# Mutating a minibinder against ribosomal protein uL24

The target is large ribosomal subunit protein uL24 from Bacteroidota.

Target sequence: MNKKKLHVKTGDTVKVIAGDERGKTGRIIAVNLEKQRVTIEGLNLVTKHAKPSAQNPQGGINKVEAPIHASNVVLVDPKSGEATKAARRKNSEGKTERYSKKTGEVI

Starting binder sequence: ESERERFARELRAAVDGSPDLDATLELFQDRQEDSGFRIVEYQAKLESGKLSGAEAARVRRELRRNEFQLDIREEAIDELLERIEAQQ

Co-folded model of the target and the binder:
């Protein structure tokens, strides 16, 4: 059994519950299982300064999504838009599906 | 000793005395998810505008408690991850 798991996956919609992005929602675009972090599209943007170089002597300013600790995001039910916890069950075809414990809807 | 300090001390003891770091990590991650859900619920209650002053004060106190617990447990999770990696 894999010992490193997260309650969220790439593609999930999540709500940030701490820090400057608290209260915002977004879609996960990357997950780092080893460090237990997620990258959320358009959120937690940090400023990076490009160092001066021969092709860009004055440098520049870039914005990139910094990782957020997975403990600071909560899964959002895609139909209700509300925060929820996920569980697993067998569907009518006998395959495992992930569902919202709050609404019973498939995530 | 404050409630925050007591919680931090208890969590540290649980990490230091853990017989199974992976099991402790899973437990802490479950608790993080629970605290996160409560924080969202408490924030929604306060934003509803339907609480009396006394009710709102109580909910704000519970919200702050869950917030500091989440912060402290996050640090403990990072420590657990480092220890687990060192075992490899």
């Amino acid at each position: 059994m894999n010992k490193k798991k997260l309650h969220v996956k790439t593609g999930d919609t999540v709500k940030v519950i701490a820090g400057d992005e608290r209260g915002k929602t977004g879609r996960i675009i990357a997950v780092n299982l080893e460090k237990q972090r997620v990258t959320i599209e358009g959120l937690n943007l940090v400023t990076k300064h490009a160092k001066p170089s021969a092709q860009n002597p004055q440098g520049g300013i870039n914005k990139v999504e910094a990782p957020i600790h997975a403990s600071n995001v909560v899964l959002v039910d895609p139909k209700s838009g509300e925060a929820t916890k996920a569980a697993r069950r067998k569907n009518s075809e006998g395959k495992t599906e992930r569902y919202s414990k709050k609404t019973g809807e498939v995530i | 000793e404050s409630e925050r300090e007591r919680f931090a001390r208890e969590l540290r003891a649980a990490v230091d005395g853990s017989p199974d770091l992976d099991a402790t990590l899973e437990l802490f991650q479950d608790r993080q998810e629970d605290s996160g859900f409560r924080i969202v619920e408490y924030q929604a209650k306060l934003e509803s505008g339907k609480l009396s002053g006394a009710e709102a004060a109580r909910v704000r106190r519970e919200l702050r408690r869950n917030e500091f617990q989440l912060d402290i447990r996050e640090e403990a999770i990072d420590e657990l991850l480092e220890r687990i990696e060192a075992q490899q």

Every structure and outcome here is a computed prediction, and none has been checked by experiment.

The first design carries Gly36→Leu and is a poorer predicted binder than the starting sequence, which remains the baseline. Gly36, on the binder's second helix, just grazes the target's Ile17 and Val74. With leucine there, the model cannot place the binder reliably. Glycine has no side chain and lets a helix lie close to its partner, so a likely reading is that leucine has no room, even beside hydrophobic neighbours.

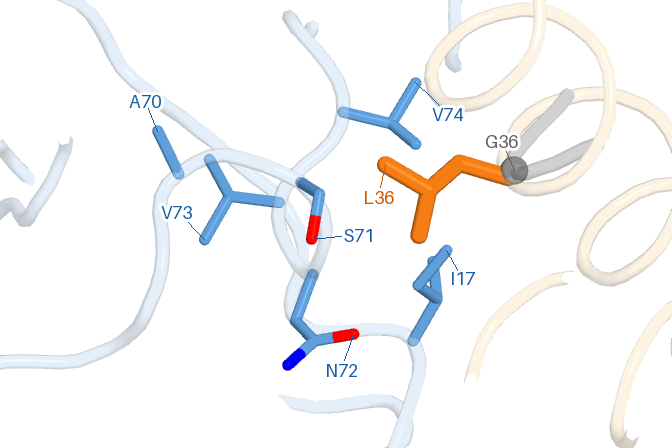
Gly36→Leu laid onto the baseline pose near target Ile17 and Val74, with the old residue gray, the new one orange and target residues blue. Only one of the repeated predictions is pictured each time, with dashes for its possible hydrogen bonds; the text goes by what most predictions agree on, which may be fewer bonds.

With Asp78→Glu/Leu81→Ala, both on the third helix, predicted binding is reduced. In the baseline, Asp78 forms a salt bridge with target Arg37 and a hydrogen bond to target His69, while Leu81 rests against target Gln36. The mutant has no dependable bound arrangement. Glutamate holds the same charge farther out and alanine removes most of a packing surface, so either could be responsible.

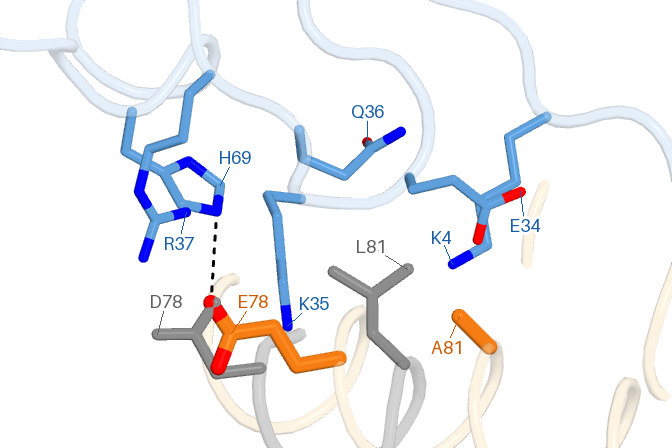
Asp78→Glu/Leu81→Ala beside target Gln36, Arg37 and His69.

Gln32→His/Asp34→Trp makes the design less likely to bind, by the model. These second-helix residues start with polar partners: Gln32 touches and hydrogen-bonds to target Ser71, and Asp34 pairs with target Lys85. Tryptophan cannot supply that negative charge, and histidine has a different reach from glutamine. The new complex is too uncertain to show which matters more.

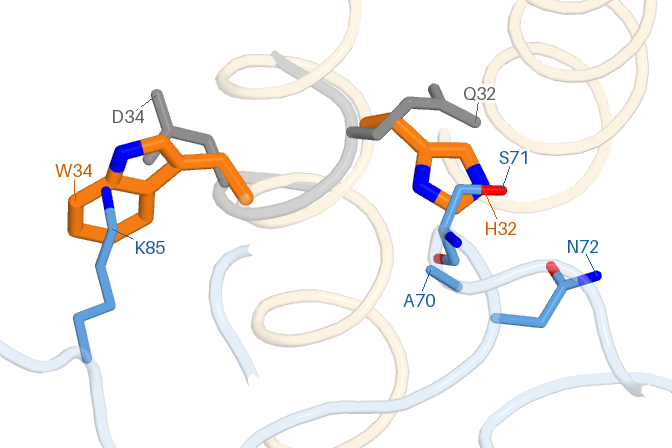
Gln32→His/Asp34→Trp laid onto the baseline pose near target Ser71 and Lys85.

Predicted binding is weaker with Asp22→Ala/Gly36→Asn, also on the second helix. Asp22 originally lies against target Lys3, and Gly36 skims target Ile17 and Val74, but the mutant finds no clear seat. Asparagine is polar and leucine nonpolar, yet both add bulk at binder position 36, which fits the idea of a tight space. Losing an acid beside a lysine may contribute too.

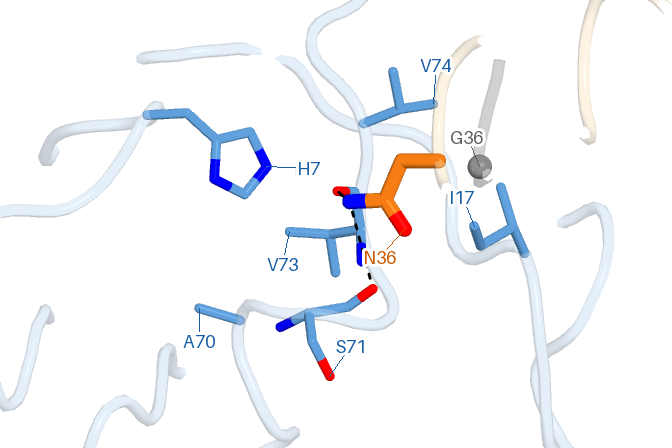
Gly36→Asn among target Ile17, Ser71 and Val74.

Next comes Gln32→His/Gln88→Thr, a poorer predicted binder. Gln32 has its hydrogen bond to target Ser71 to lose, whereas Gln88, at the binder's tail, has no lasting contact with the target. The model is unsure where the mutant sits. Suspicion falls on position 32, though this pair does not isolate it.

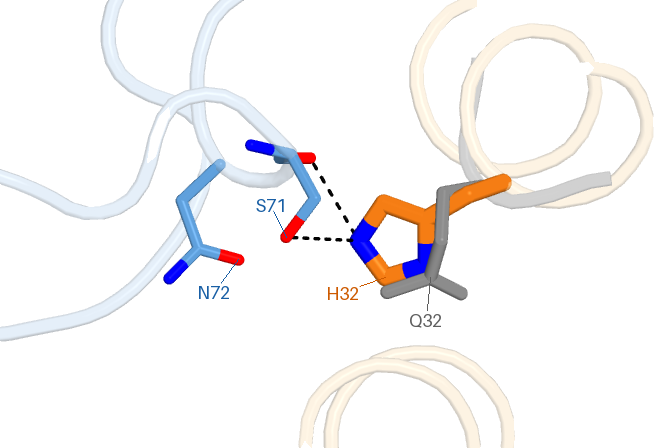
Gln32→His next to target Ser71 and Asn72.

Leu81→Tyr/Gln88→Tyr reduces predicted binding. Leu81 leans on target Gln36 in the baseline and Gln88 has no steady partner, while the double tyrosine design yields no trustworthy complex. A larger ring with a hydroxyl to accommodate might fit poorly at binder position 81, but there are no new contacts to confirm it.

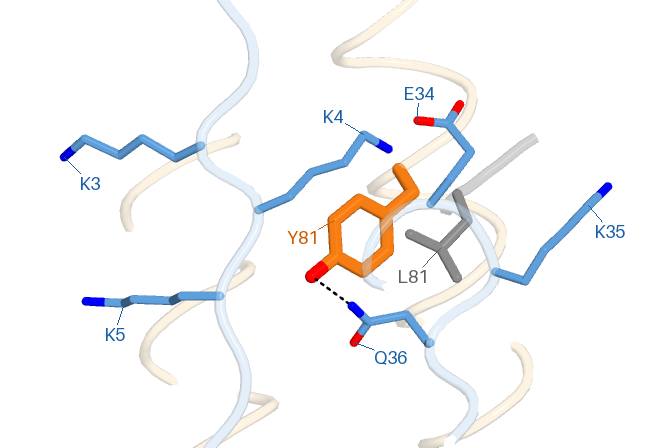
Leu81→Tyr near target Lys4, Glu34 and Gln36.

With Leu81→Phe/Gln88→Val, predicted binding is essentially unchanged. Phe81 keeps leucine's contact with target Gln36 and also reaches target Lys4, while Val88 stays as unengaged as the glutamine was. An aromatic ring can therefore fit at position 81, which suggests that the tyrosine design suffers from the hydroxyl or from its tail mutation. The starting sequence is still the baseline.

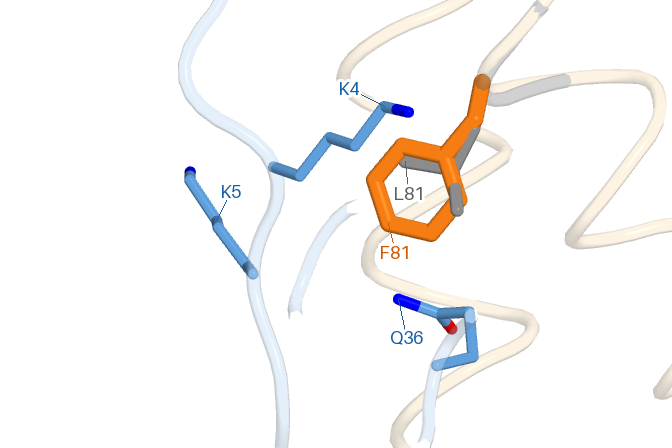
Leu81→Phe near target Lys4 and Gln36, with the old binder laid onto the new pose.

Gln32→His on its own gives weaker predicted binding. Glutamine nestles against target Ser71 and hydrogen-bonds to it, and with histidine the binder's placement becomes uncertain. Histidine can form hydrogen bonds too, but its stiff ring may not meet the serine as a flexible amide does. This mutation could be enough to explain both earlier designs that contain it.

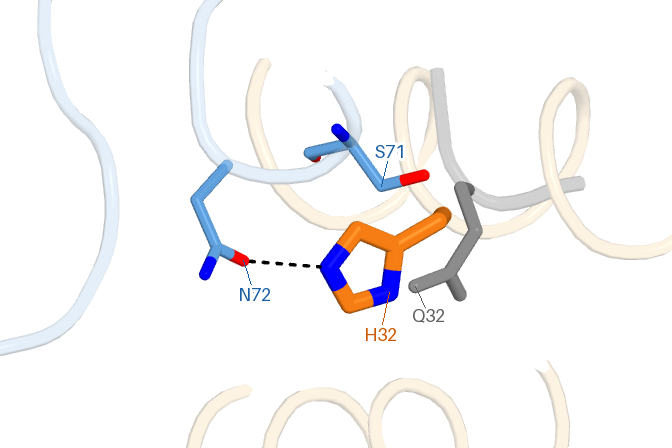
Gln32→His with target Ser71 and Asn72.

The Glu33→Ile/Phe37→Lys design is less likely to bind, by the model. On the second helix, Glu33 lies against target His7 and Lys85, and Phe37 covers target Ala83 and Thr84. No convincing complex emerges once they are replaced. Removing an acid and adding a base makes this face more positive, which plausibly suits the surroundings of target Lys85 poorly.

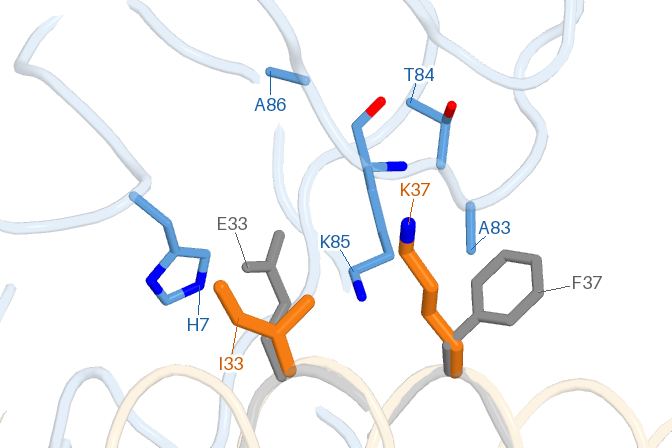
Glu33→Ile/Phe37→Lys laid onto the baseline pose by target His7, Ala83, Thr84 and Lys85.

Glu33→His/Ile39→His is a poorer predicted binder. It replaces the acid beside target His7 and Lys85 and, farther along the second helix, the isoleucine that meets target Ile17. Two isoleucines make a natural hydrophobic pair, and a polar ring is probably a poor substitute. The mutant's position is unresolved, however, and the two effects cannot be separated.

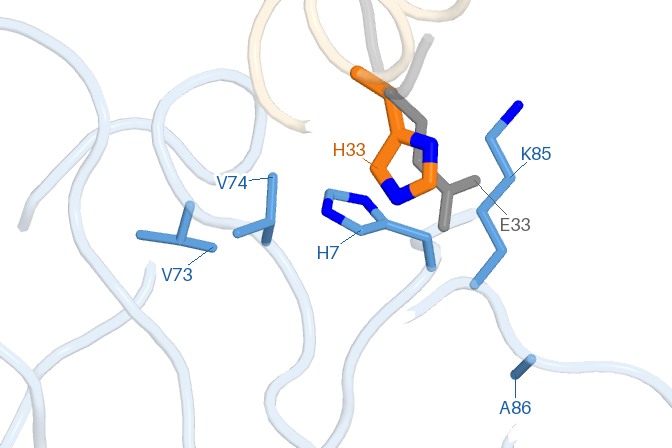
Glu33→His near target His7 and Lys85.

With Val40→Phe/Glu74→Arg, predicted binding is improved, and this design becomes the baseline. On the second helix, Val40 touches only target Ala83, whereas Phe40 spreads across the target's Lys15, Val74, Glu82 and Ala83. On the third helix, Arg74 keeps glutamate's contact with target His69 but loses its hydrogen bond to target Asn72. Elsewhere, binder Gln43 gains a hydrogen bond to the backbone of target Ile17. The ring's wider coverage is an appealing explanation, although the charge reversal may share the credit.

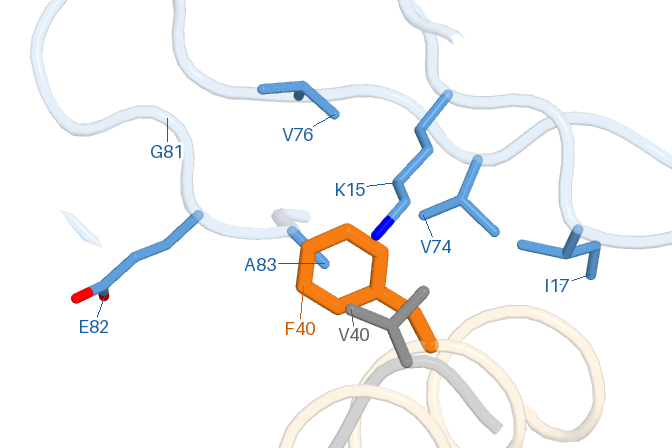
Val40→Phe among target Lys15, Val74, Glu82 and Ala83.

Adding Gln32→Met/Glu85→Leu to the new baseline weakens predicted binding. Gln32 now touches target Ser71 without a hydrogen bond, and methionine does likewise. Near the end of the third helix, Glu85 sits close to the similarly charged target Glu34, while Leu85 lies against target Lys4. Relieving that repulsion looks helpful on paper, so the contacts do not explain the result.

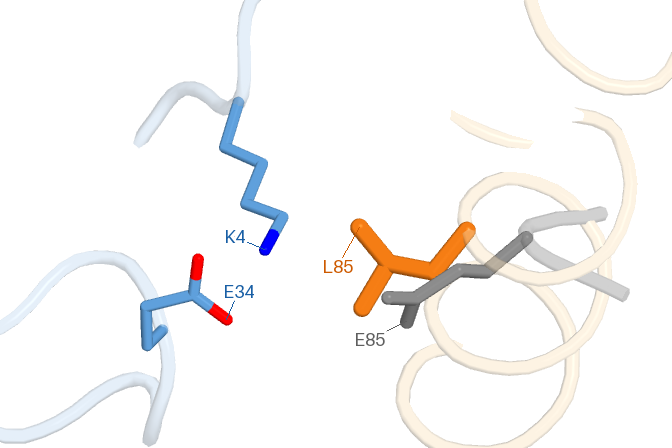
Glu85→Leu with target Lys4 and Glu34.

Leu70→Met leaves the design less likely to bind, by the model. This third-helix leucine, which meets target Ile17 in the starting design, rests on target Ser71 in the current baseline. With methionine, the model settles on no reliable arrangement. Both side chains are hydrophobic and similar in size, so shape or methionine's extra flexibility may be the difference.

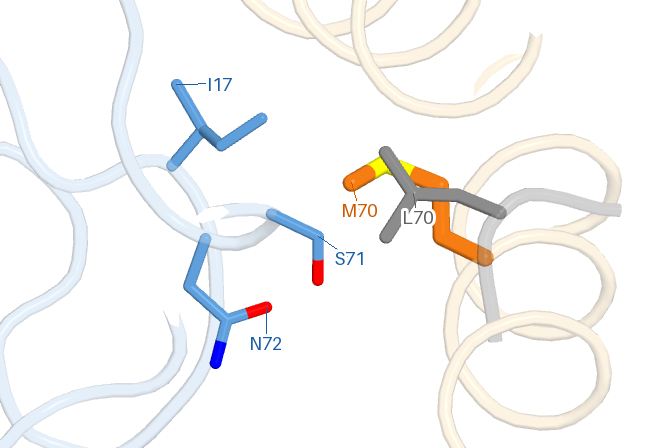
Leu70→Met near target Ile17, Ser71 and Asn72.

Phe40→Val/Arg74→Pro is a far poorer predicted binder. It removes the ring that spans target Lys15, Val74, Glu82 and Ala83, along with the arginine against target His69, and no credible complex remains. Proline lacks the backbone hydrogen that a helix needs for its internal bonding, so it may distort the third helix on top of the packing lost at position 40.

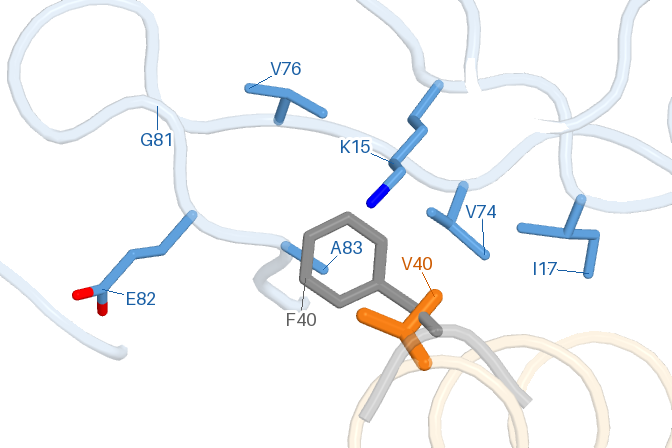
Phe40→Val beside target Lys15, Val74, Glu82 and Ala83.

Leu70→His/Arg74→Thr makes predicted binding far stronger, and both mutations join the baseline. Where Leu70 simply touches target Ser71, His70 hydrogen-bonds to that residue's backbone. Thr74 retains arginine's contact with target His69, and also touches and hydrogen-bonds to Ser71. Two hydrogen bonds return as well, from binder Gln32 to target Ser71 and from binder Asp78 to target His69. The serine now has polar partners on both helices, which plausibly explains the gain, though neither mutation can claim it alone.

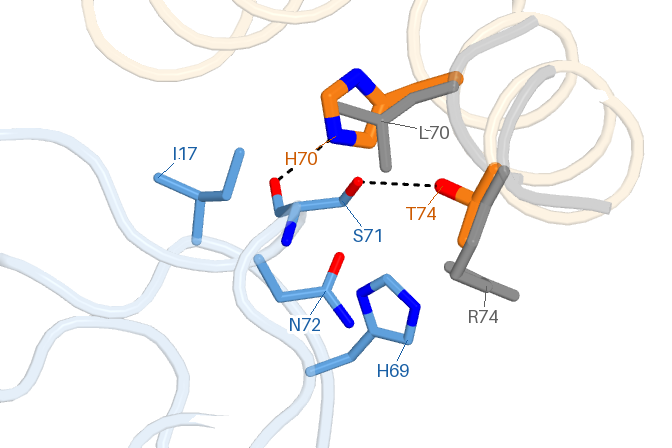
Leu70→His/Arg74→Thr with target Ile17, His69, Ser71 and Asn72.

After Asp78→His, predicted binding is about the same, and the baseline keeps its aspartate. Asp78 hydrogen-bonds to target His69, while His78 has no consistent partner. Some packing also goes, between binder Gln32 and target Ser71 and between binder Thr74 and target His69 and Ser71. These particular contacts appear dispensable in this background.

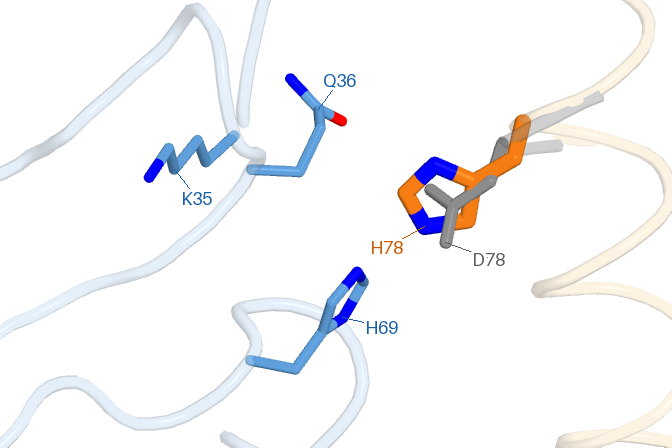
Asp78→His near target Lys35, Gln36 and His69.

Predicted binding is reduced by Gln32→Leu/Gln43→Trp. Leu32 still touches target Ser71 but cannot hydrogen-bond to it. Gln43, on the second helix, bonds to the backbone of target Ile17 and lies against both Ile17 and Arg22, whereas Trp43 meets only target Arg22 and Gly23.

Other contacts shift too. The binder's Asp22 gains a salt bridge to target Lys3, its Glu33 bonds to the backbone of target Ala86, and its Phe37 reaches target Lys102. Meanwhile its Phe40 loses target Glu82, and its Thr74 and Asp78 lose their contacts with target His69. The gains apparently fail to offset the losses, which include both glutamines' hydrogen bonds.

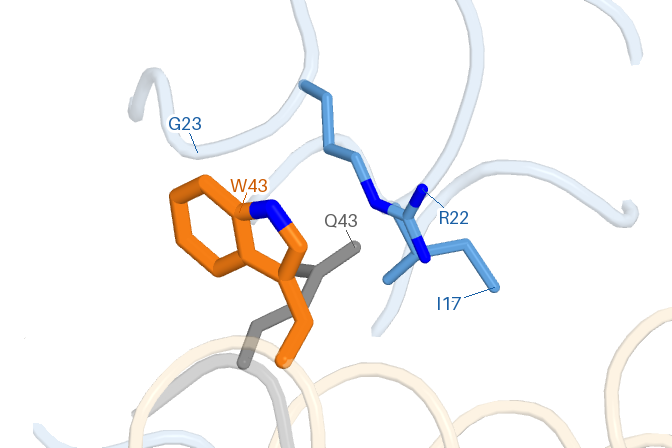
Gln43→Trp beside target Ile17, Arg22 and Gly23.

With Gln43→Met/His70→Tyr, the design is far less likely to bind, by the model. Both original residues hydrogen-bond to the target's backbone, Gln43 at Ile17 and His70 at Ser71, and the mutant cannot be positioned with any certainty. Methionine lacks the amide, and tyrosine carries its polar group much farther out than histidine. Losing two backbone anchors together is a reasonable explanation.

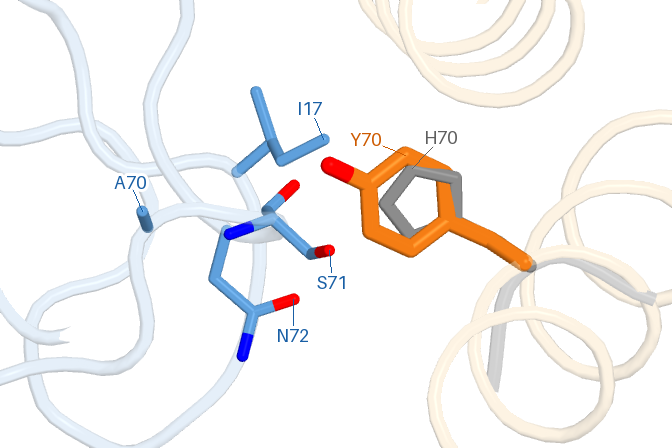
His70→Tyr laid onto the baseline pose near target Ile17 and Ser71.

Phe37→Val gives a better predicted binder and is carried forward. On the second helix, Phe37 touches target Ala83, Thr84 and Lys85, while Val37 touches only Ala83. Binder Asp30 gains a salt bridge with target Lys85, and binder Gln32 loses its packing against target Ser71 but keeps the hydrogen bond. The smaller side chain may give the lysine room to reach an acidic partner.

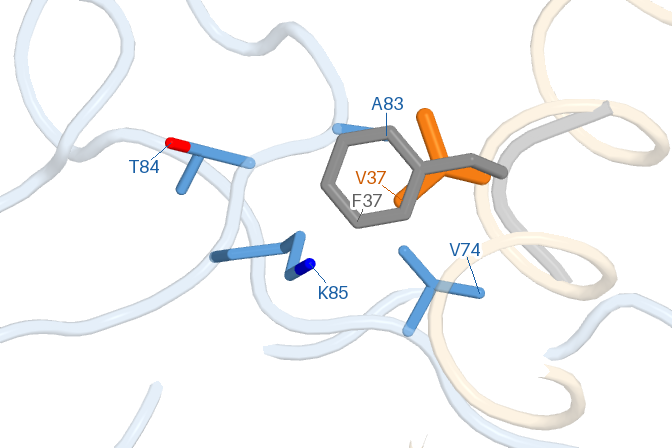
Phe37→Val near target Ala83, Thr84 and Lys85.

That design is the best overall. It differs from the start by Phe37→Val/Val40→Phe/Leu70→His/Glu74→Thr, its interface is modelled with confidence, and its predicted binding is far stronger.

Final binder sequence: ESERERFARELRAAVDGSPDLDATLELFQDRQEDSGVRIFEYQAKLESGKLSGAEAARVRRELRRNEFQHDIRTEAIDELLERIEAQQ

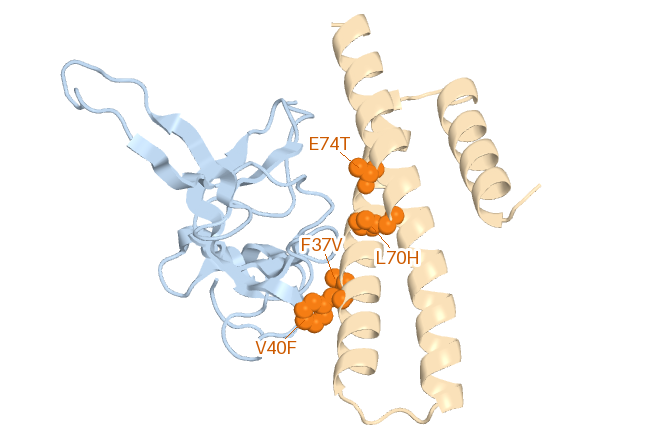
The whole final complex, with the target pale blue, the binder pale orange and the side chains that differ from the start as orange spheres.

Against this target, the predictions favor a binder that surrounds target Ser71 with hydrogen-bonding side chains: glutamine at binder position 32, histidine at 70 and threonine at 74. They also favor keeping glutamine at 43, where it bonds to the backbone of target Ile17.

For packing, the preferred size varies along the second helix. The best design has a broad phenylalanine at 40 over target Lys15, Glu82 and Ala83, a small valine at 37 beside Ala83, isoleucine at 39 against target Ile17, and glycine at 36. Around these, acids meet the target's basic residues: binder Asp30 and Asp34 pair with target Lys85, binder Glu41 with target Lys102, binder Glu67 with target Arg22, and binder Glu85 with target Lys4. There is some latitude on the third helix, where histidine at 78 and phenylalanine at 81 are tolerated.

The clearest things to avoid, each tested alone, are histidine at binder position 32, leucine at 36 and methionine at 70. With less certainty, because the mutations come in pairs, the predictions also disfavor nonpolar replacements for Gln32 or Gln43, tyrosine at 70, proline within the third helix, and removing acids or adding positive charge near target Lys85.